# Redesigning a minibinder for a Bacteroidota HD/PDEase domain protein

The target is an HD/PDEase domain-containing protein from Bacteroidota, and the binder is a 63-residue minibinder.

Target sequence: MNDLVKSVEDYVSTLLKENLSVDLDFHSLTHTLEVVEAALEIGQLCNLDDSEIEILLVSAWFHDCGYIYTYVGHEEQSKQIAKSFLDKYNANTEFINSVLACIEATKFPQFPQNKIEMVLCDADLFHFTKTSYPKYAHAIRKEFEVFLQRVYSDKEWKTLNCGMLLNHSYWTIYGKTILDRFKEVNIGLLNCN

Starting design: MSKELKDELKIYGELIKEFMEVSNITKEDLEELIKKSDNIFELFKKMIEFSGKDKLKEFKKKR

Computed backbone of the complex, before any changes:
């Protein structure tokens, strides 16, 4: 891990620990850590070089930090936080723009335009592949209740939750070949018929 | 092997078998990779690295 990525890790970890609402059960520091880990793994399997990995990991660290300010539209806040940090670090303009584009690509509906952005988008939804997925689904359900004032019956939630999985497609070669198969197993375990 | 991986091998057994056939990973190879893995994602990463990343394209073609 290079000096910039370590500096970003330290900065974002502290920022999120000190400022995230305790009611963000899904969009937590743990989520950011899991996305960073998944991004590195997917990026390596997709043959990203060292400079691409640097853009990827910096983007993964910053991608959700906007949740300290707002639930809806957090991506714009994340980009502003990332730009401010990287300007102070004297990162070059092309690097900064690549990071901002990666954060933008995570906005729903996802629309990644290059390999780095595709890796981050797949990493952001890595939890769709885990058999522990019901834990993540429960967390996001509680966030919708608190931050969007949306309360669902269990039947309504199952329909919406299954739709999230069924309407999603991975972008990378690793995503389309392996992660998609893990997601299919998870869809079956959840009885999303 | 970890309890987590042991349980996951039951769940993902068919997927492992399908990937082994495309990648020409033997049972002996798999046993060695399992020893070095704590979970299913680590196992698949090691299987892909062992066989070559080009096997992902071959695996996709079978589907």
């Amino acid at each position: 891990m290079n000096d910039l990525v370590k500096s970003v890790e330290d900065y974002v970890s502290t920022l999120l620990k000190e400022n995230l609402s305790v009611d963000l059960d899904f969009h937590s520091l743990t989520h950011t850590l899991e996305v960073v880990e998944a991004a590195l793994e997917i990026g390596q399997l997709c043959n990203l070089d060292d400079s691409e990995i640097e853009i990827l990991l910096v983007s993964a660290w910053f991608h959700d930090c906007g949740y300290i300010y707002t639930y809806v539209g957090h991506e714009e806040q994340s980009k502003q936080i990332a730009k401010s940090f990287l300007d102070k670090y004297n990162a070059n303009t092309e690097f900064i723009n690549s990071v901002l584009a990666c954060i933008e690509a995570t906005k729903f509906p996802q629309f990644p335009q290059n390999k780095i952005e595709m890796v981050l988008c797949d990493a952001d939804l890595f939890h769709f592949t885990k058999t522990s997925y019901p834990k993540y689904a429960h967390a996001i359900r509680k966030e919708f209740e608190v931050f969007l004032q949306r309360v669902y019956s269990d039947k309504e939630w199952k329909t919406l939750n299954c739709g999230m999985l069924l309407n999603h497609s991975y972008w990378t070669i690793y995503g389309k070949t392996i992660l998609d198969r893990f997601k299919e197993v998870n869809i079956g375990l959840l009885n999303c018929n | 092997m970890s309890k987590e991986l042991k349980d996951e091998l039951k769940i993902y057994g068919e997927l492992i078998k399908e990937f082994m056939e495309v990648s020409n990973i033997t049972k002996e190879d798999l046993e060695e990779l399992i020893k070095k893995s704590d979970n299913i994602f680590e196992l698949f990463k090691k299987m892909i690295e062992f066989s070559g990343k080009d096997k992902l394209k071959e695996f996709k073609k079978k589907r």

The structures here are models, and every effect on binding is a computed judgment, drawn from how a structure prediction model scored the interface, not a measurement.

## 1. Y12W + L15Y + L56F

The first design enlarged three side chains. In the starting design, Tyr12 and Leu15 sat on helix 1, with Tyr12 against the target's Thr131, Phe182 and Val185, and Leu15 against Arg181 and Phe182. Leu56, on helix 4, packed on Ile173 and Ile178.

Taken together, these substitutions may well make the binder hold the target far less tightly than the starting design, by the model's prediction. The starting design therefore remained the best design so far. The model found no reliable placement for the new side chains, so their contacts can't be described. One plausible reason is size: three bulkier rings may not have fitted in spaces shaped for the originals.

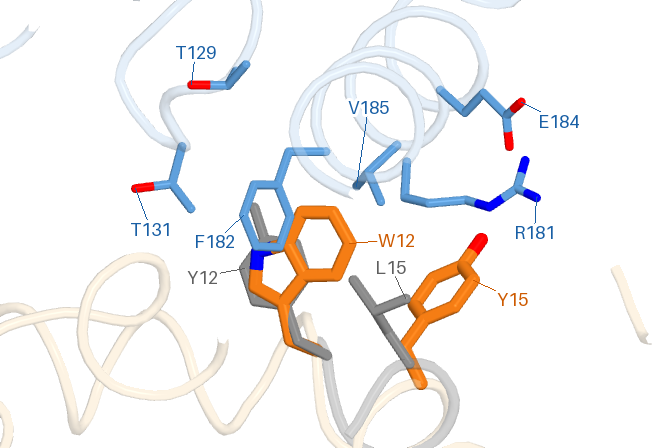
Close-up of Y12W and L15Y near the target's Thr131, Arg181, Phe182 and Val185, with the old side chains in gray, the new ones in orange and the target's residues in blue. The close-ups each come from a single predicted structure, whose polar contacts are dashed; the description keeps to bonds found in a majority of the models.

## 2. K53G + F59M + R63N

These substitutions fell at the binder's C-terminal end. On helix 4, the side chain of Lys53 hydrogen-bonded to the backbone of the target's Gln44 and to Asn47 while lying against Leu45, and Phe59 packed on Ile178. In the tail loop, Arg63 lay against Arg181 despite their like charges.

Here's what K53G + F59M + R63N does to this binder: it is predicted to lower affinity by a large margin. The starting design was kept. Met59 still reached Ile178 and added Thr177, but Gly53 and Asn63 held no steady contact with the target, and the binder's Lys45 lost its hydrogen bond to Gln44. Glycine has no side chain to replace what Lys53 offered, which probably contributed.

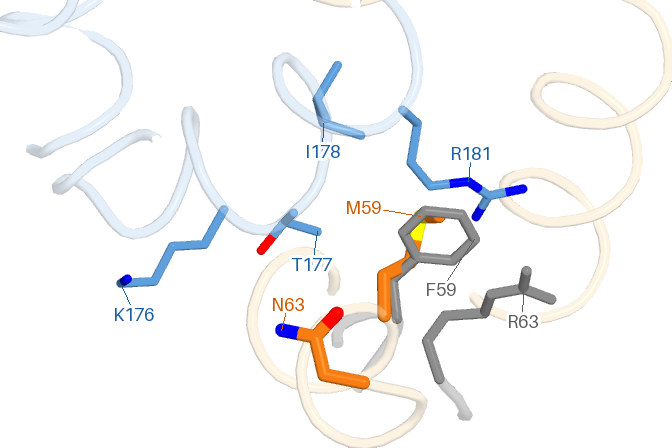
Close-up of F59M and R63N near the target's Lys176, Thr177, Ile178 and Arg181.

## 3. I11Q + F41W + K60Q

Ile11, on helix 1, made only marginal contact with the target's Thr131 and Val185. Phe41, on helix 3, packed on Phe126, Thr129 and Phe182, and Lys60, on helix 4, rested on Thr177.

Predicted binding by the I11Q + F41W + K60Q variant trailed that of the starting design, which stayed the best so far. Yet contacts were gained: Trp41 kept its neighbors, added Ile178 and Leu179, and hydrogen-bonded to Thr129, while Gln60 hydrogen-bonded to Thr177. Elsewhere, the binder's Phe19 lost Ile178 and Ile48 lost Leu45. Fitting the large tryptophan may have disturbed packing nearby, though the three changes can't be separated.

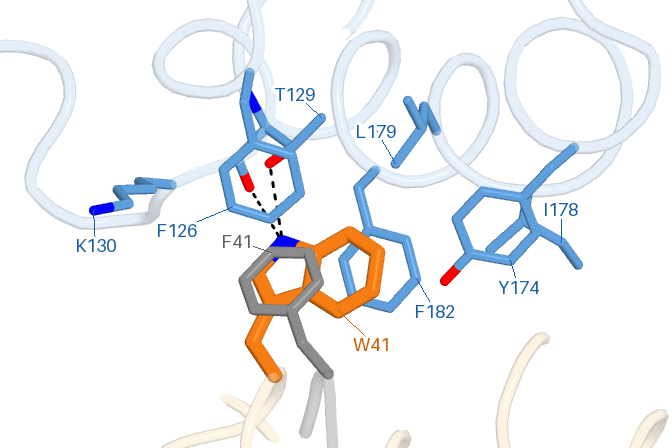
Close-up of F41W near the target's Phe126, Thr129, Ile178, Leu179 and Phe182.

## 4. I11T + E18I + F44L

This design changed Ile11 again, along with two residues in firmer contact. Glu18, on helix 1, formed a salt bridge with the target's Arg181, and Phe44, on helix 3, packed on Ile178 and Phe182.

The I11T + E18I + F44L variant looks like a much worse binder than the starting design in the model's estimation, so nothing was carried forward. Its interface could not be placed with confidence. Isoleucine carries no charge to pair with Arg181, so losing the salt bridge is a likely part of the cause.

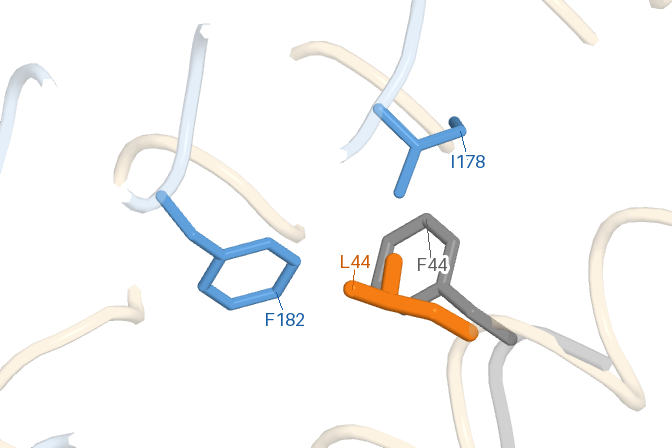
Close-up of F44L near the target's Ile178 and Phe182.

## 5. L15R + F44L + I48V

Leu15 touched the target's Arg181 and Phe182, and Phe44 covered Ile178 and Phe182. Farther along helix 3, Ile48 packed on Leu45 and Tyr174.

Given L15R + F44L + I48V, the variant is expected to fall far short of the starting design in binding the target. The starting design remained in place. Again the model gave no dependable position for the altered residues. Arginine at position 15 would bring a positive charge toward the target's own Arg181, a probable source of repulsion.

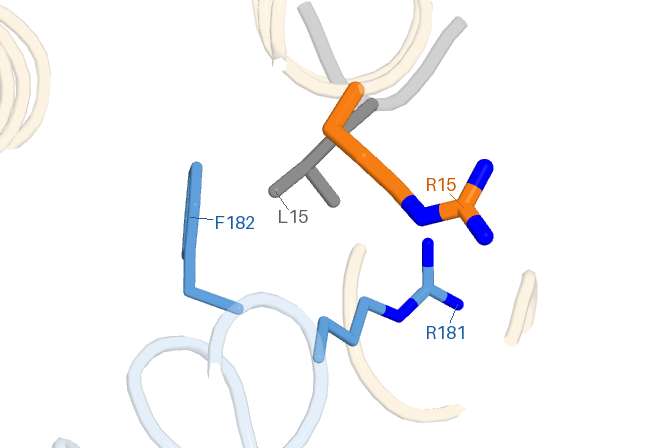
Close-up of L15R near the target's Arg181 and Phe182.

## 6. Y12D + F41W + F59Y

Three aromatic residues changed here: Tyr12, against the target's Thr131, Phe182 and Val185; Phe41, against Phe126, Thr129 and Phe182; and Phe59, against Ile178.

This combination may well bind the target much less tightly than the starting design, according to the prediction, and the starting design was retained. No trustworthy arrangement of the new side chains emerged. Aspartate would put a negative charge beside the greasy Phe182 and Val185, which likely counted against it.

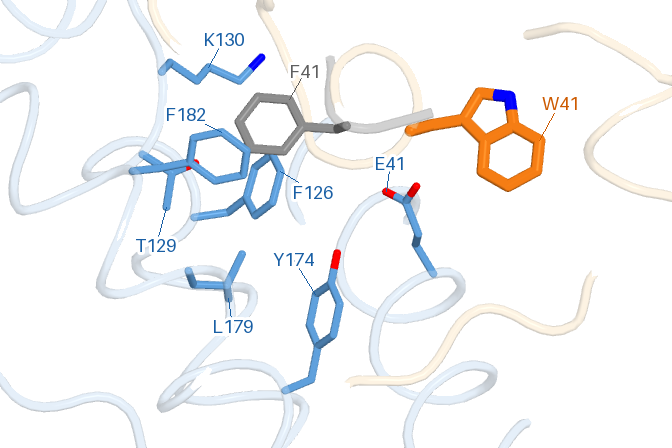
Close-up of F41W near the target's Phe126, Thr129, Leu179 and Phe182.

## 7. L15E + E18Q + F41M

Two neighbors of the target's Arg181 changed together: Leu15, which also touched Phe182, and Glu18, which formed the salt bridge. Phe41, packed on Phe126, Thr129 and Phe182, became methionine.

Here's what L15E + E18Q + F41M does to this binder: by prediction, it lowers affinity severely. The starting design was still the best so far. The model was unsure where the changed residues would sit. Glutamine is neutral, so position 18 could no longer form a salt bridge with Arg181, though that need not be the whole explanation.

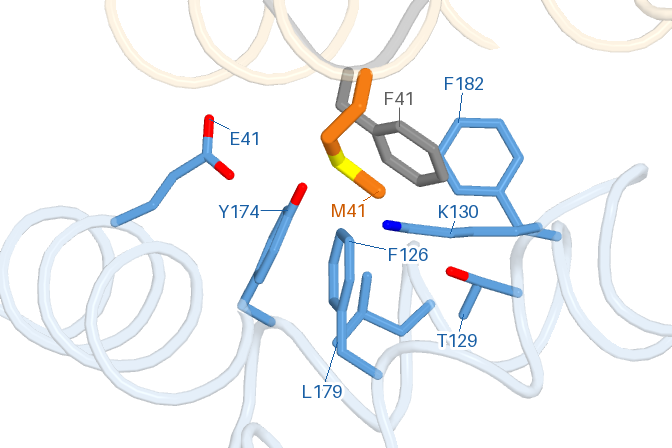
Close-up of F41M, with the variant laid onto the earlier design's pose, near the target's Phe126, Thr129 and Phe182.

## 8. Y12N + F41H + D54E

Tyr12 and Phe41 were changed once more, from the same contacts: Thr131, Phe182 and Val185 for Tyr12, and Phe126, Thr129 and Phe182 for Phe41. Asp54, on helix 4, had no steady contact with the target.

Predicted binding by the Y12N + F41H + D54E variant surpassed that of the starting design, and all three substitutions were carried forward. Asn12 touched only Phe182, but the binder's Glu8 now packed on Thr131 and Ile11 on Val185. His41 kept Phe126, Thr129 and Phe182, added Lys130 and hydrogen-bonded to Thr129. Histidine may suit this spot as an aromatic side chain that is polar yet smaller than tryptophan. Glu54 still touched nothing steadily.

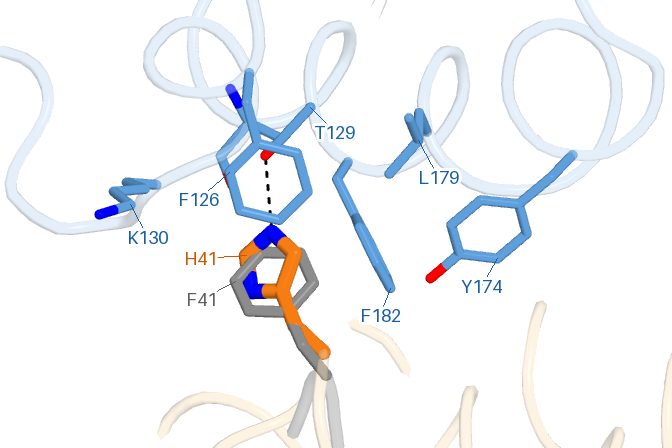
Close-up of F41H near the target's Phe126, Thr129, Lys130 and Phe182.

## 9. E8I + I48F + K53L

In the new best design, Glu8 packed on the target's Thr131, Ile48 on Leu45 and Tyr174, and Lys53 on Leu45, with hydrogen bonds to the backbone of Gln44 and to Asn47.

The E8I + I48F + K53L variant looks like a far worse binder than the best design so far, as modelled, and none of it was kept. The new side chains had no confident placement. Leucine cannot form the hydrogen bonds made by the lysine side chain, a likely cost at position 53.

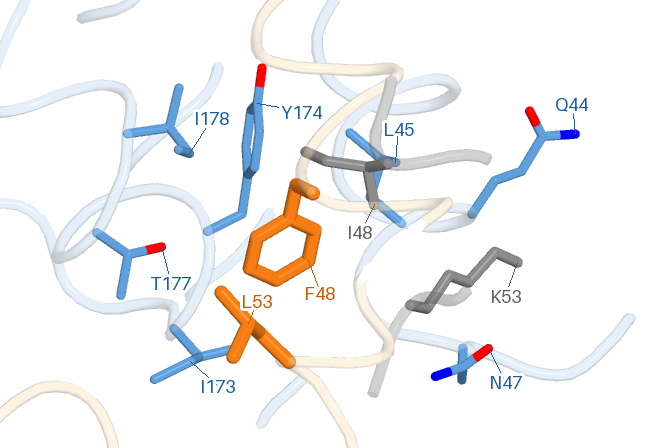
Close-up of I48F and K53L near the target's Gln44, Leu45, Asn47 and Tyr174.

## 10. F59M + K60Y

Both substitutions lay near the end of helix 4. Phe59 now packed on the target's Thr177 and Ile178, and Lys60 on Ile173 and Thr177.

Given F59M + K60Y, the variant is expected to surpass the best design so far in binding the target, and both changes were carried forward. Met59 kept Thr177 but not Ile178, Tyr60 packed on Ile173 and Lys176, and the binder's Leu56 gained Thr177. The tyrosine probably helped by setting an aromatic ring, rather than another positive charge, beside Lys176.

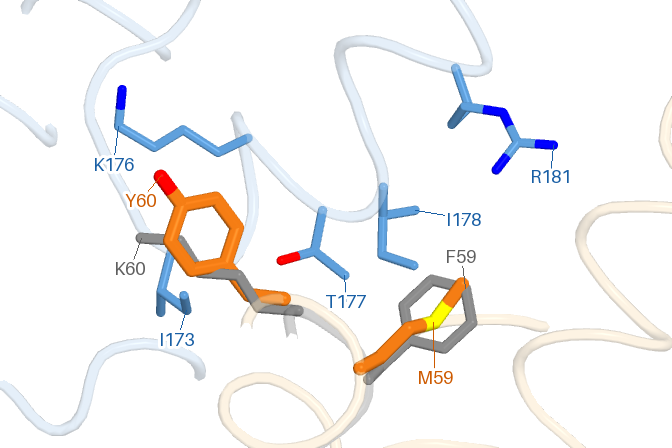
Close-up of F59M and K60Y near the target's Ile173, Lys176, Thr177 and Ile178.

## 11. E8H + K53L + K57R

Glu8 packed on the target's Thr131, and Lys53 made its hydrogen bonds to Asn47 and the Gln44 backbone while covering Leu45. Lys57, also on helix 4, only grazed Ile173.

This variant may well bind the target far less tightly than the best design so far, the prediction suggests, and that design stood. His8 still met Thr131, and Arg57 touched Ile173 as lightly as before. Leu53 packed on Leu45 and Asn47 without any hydrogen bond, and that lost polar link is the clearest candidate for the decline.

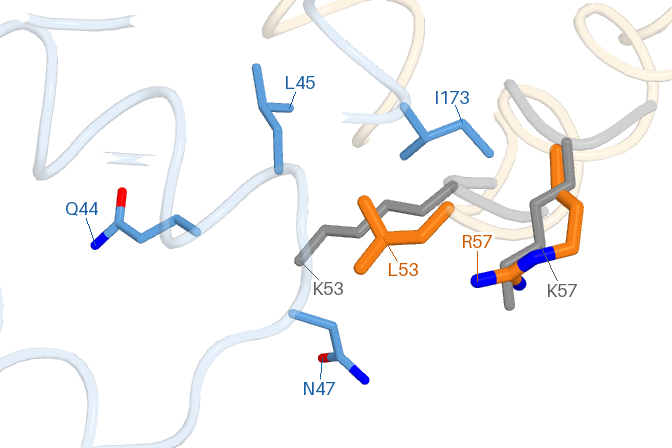
Close-up of K53L and K57R near the target's Gln44, Leu45, Asn47 and Ile173.

## 12. K53Q + R63W

Lys53 still had its contacts with the target's Gln44, Leu45 and Asn47. Arg63, in the tail loop, now used its side chain to hydrogen-bond to the backbone of Lys176.

Here's what K53Q + R63W does to this binder: it lowers predicted affinity greatly. The best design so far was unchanged. Gln53 reproduced every contact of the lysine. Trp63 instead packed on Arg181 and lost the hydrogen bond to Lys176, while Leu56 and Met59 let go of Thr177. The disturbance around the tail is therefore the likelier cause, though the pair was never separated.

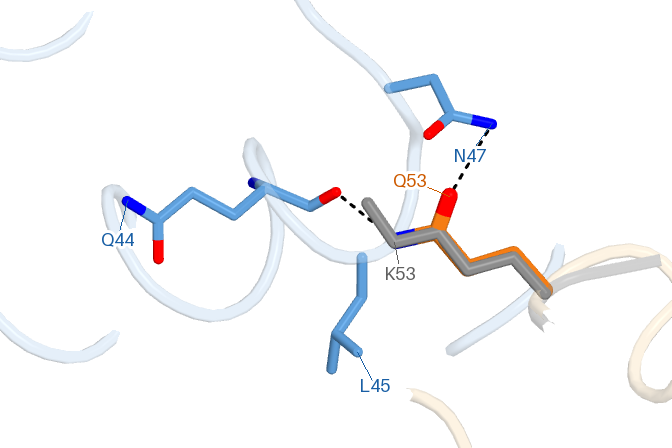
Close-up of K53Q near the target's Gln44, Leu45 and Asn47.

## 13. S23A + K53T + K57E

Ser23, on helix 1, had no steady contact with the target. Lys53 bonded to Asn47 and the Gln44 backbone and packed on Leu45, while Lys57 skimmed Ile173.

Predicted binding by the S23A + K53T + K57E variant surpassed that of the best design so far, so all three joined it. Thr53 gave up the bond to Gln44 but kept the one to Asn47, packing on both Leu45 and Asn47. Glu57 packed more firmly on Ile173, and Ala23 touched nothing. Threonine may work because it is compact yet still polar, but the contacts don't show which substitution mattered most.

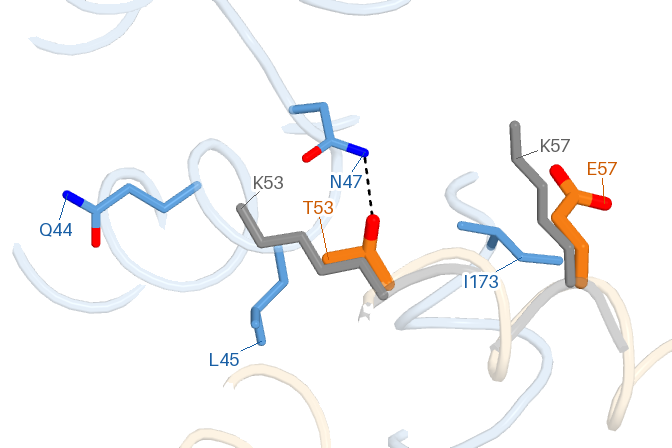
Close-up of K53T and K57E near the target's Leu45, Asn47 and Ile173.

## 14. L15F + I40V + I48M

All three residues were greasy and stayed so. Leu15 packed on the target's Arg181 and Phe182, Ile40, on helix 3, on Phe182, and Ile48 on Leu45 and Tyr174.

The L15F + I40V + I48M variant looks like a much worse binder than the best design so far, on the model's reckoning, and was not adopted. Oddly, Phe15 kept its contacts and added Ile178, Val40 and Met48 kept theirs, and the binder's Phe19 gained Ile178. Only Thr53's packing on Asn47 was lost. These contacts don't explain so large a drop.

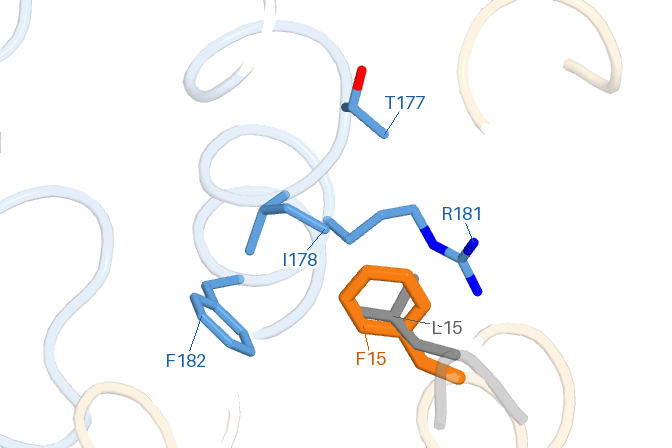
Close-up of L15F near the target's Ile178, Arg181 and Phe182.

## 15. F19L + I48Q + R63E

Phe19, on helix 1, made slight contact with the target's Ile178. Ile48 packed on Leu45 and Tyr174, and Arg63 hydrogen-bonded to the backbone of Lys176.

Given F19L + I48Q + R63E, the variant is expected to fall far short of the best design so far in binding the target, and no change was made. The model offered no firm position for these side chains. Glutamine's polar group is probably a poor match for Leu45, but the other two substitutions may share the blame.

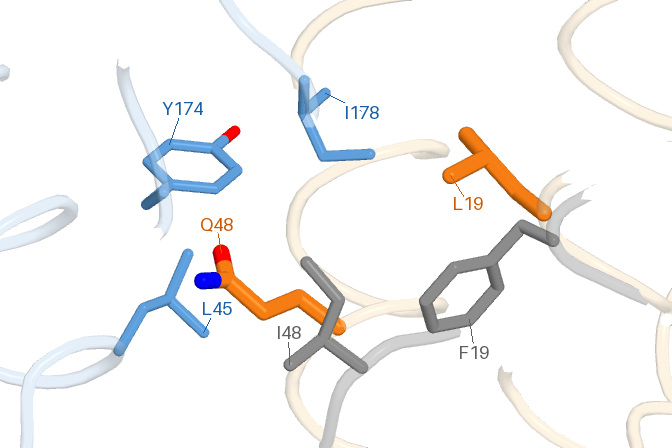
Close-up of F19L and I48Q, with the variant laid onto the earlier design's pose, near the target's Leu45, Tyr174 and Ile178.

## The overall best design

The best design overall was the one from trial 13, which carries Y12N, S23A, F41H, K53T, D54E, K57E, F59M and K60Y. It is predicted to bind far better than the starting design.

Final design: MSKELKDELKINGELIKEFMEVANITKEDLEELIKKSDNIHELFKKMIEFSGTEKLEEMYKKR

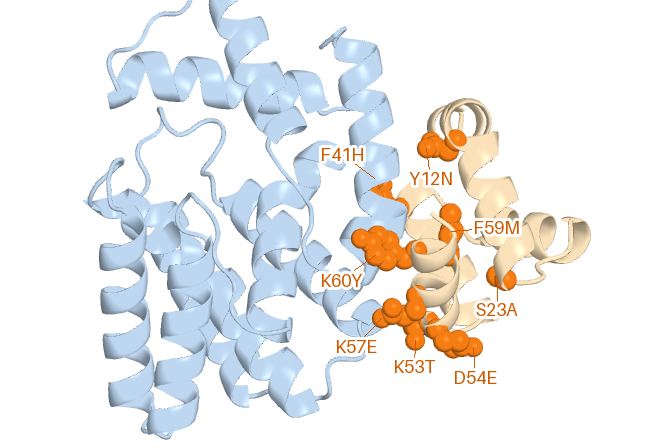
The whole final complex, with the target in pale blue, the binder in pale orange and the side chains that differ from the start as orange spheres.

## What this target wants from a binder

The predictions favor a greasy core facing the target's Phe182, Ile178, Leu45 and Tyr174. Leu15, Ile40, Phe44, Ile48 and Leu56 supply it, and every design that altered any of them was predicted to be worse, even when the replacement was also greasy. Those changes always came in groups, so the safest reading is to leave these positions alone, not that each is proven essential.

Around that core, the predictions favor matched polarity. Glu18 should stay acidic to pair with Arg181. Position 41 seems to want a modest aromatic side chain that can hydrogen-bond to Thr129: histidine appeared in a better design, tryptophan and methionine only in worse ones. At position 12, small, neutral asparagine fared better in its group than tryptophan or aspartate did in theirs.

On helix 4, position 53 suits a compact polar residue that keeps the hydrogen bond to Asn47. Glycine and leucine lost that bond, while glutamine kept it in a design that also changed Arg63. Tyr60 fits beside Ile173 and Lys176, and Glu57 can rest on Ile173. Met59 appeared in both a worse and a better design, so its effect depends on its company or is small. Arg63 is best kept, since asparagine, tryptophan and glutamate all came with large predicted losses.

The things to avoid are added positive charge near Arg181, charged or polar groups pushed into the greasy core, and oversized side chains where the fit is already close. More contacts alone are not a reliable guide: two designs gained some and were still predicted to bind worse.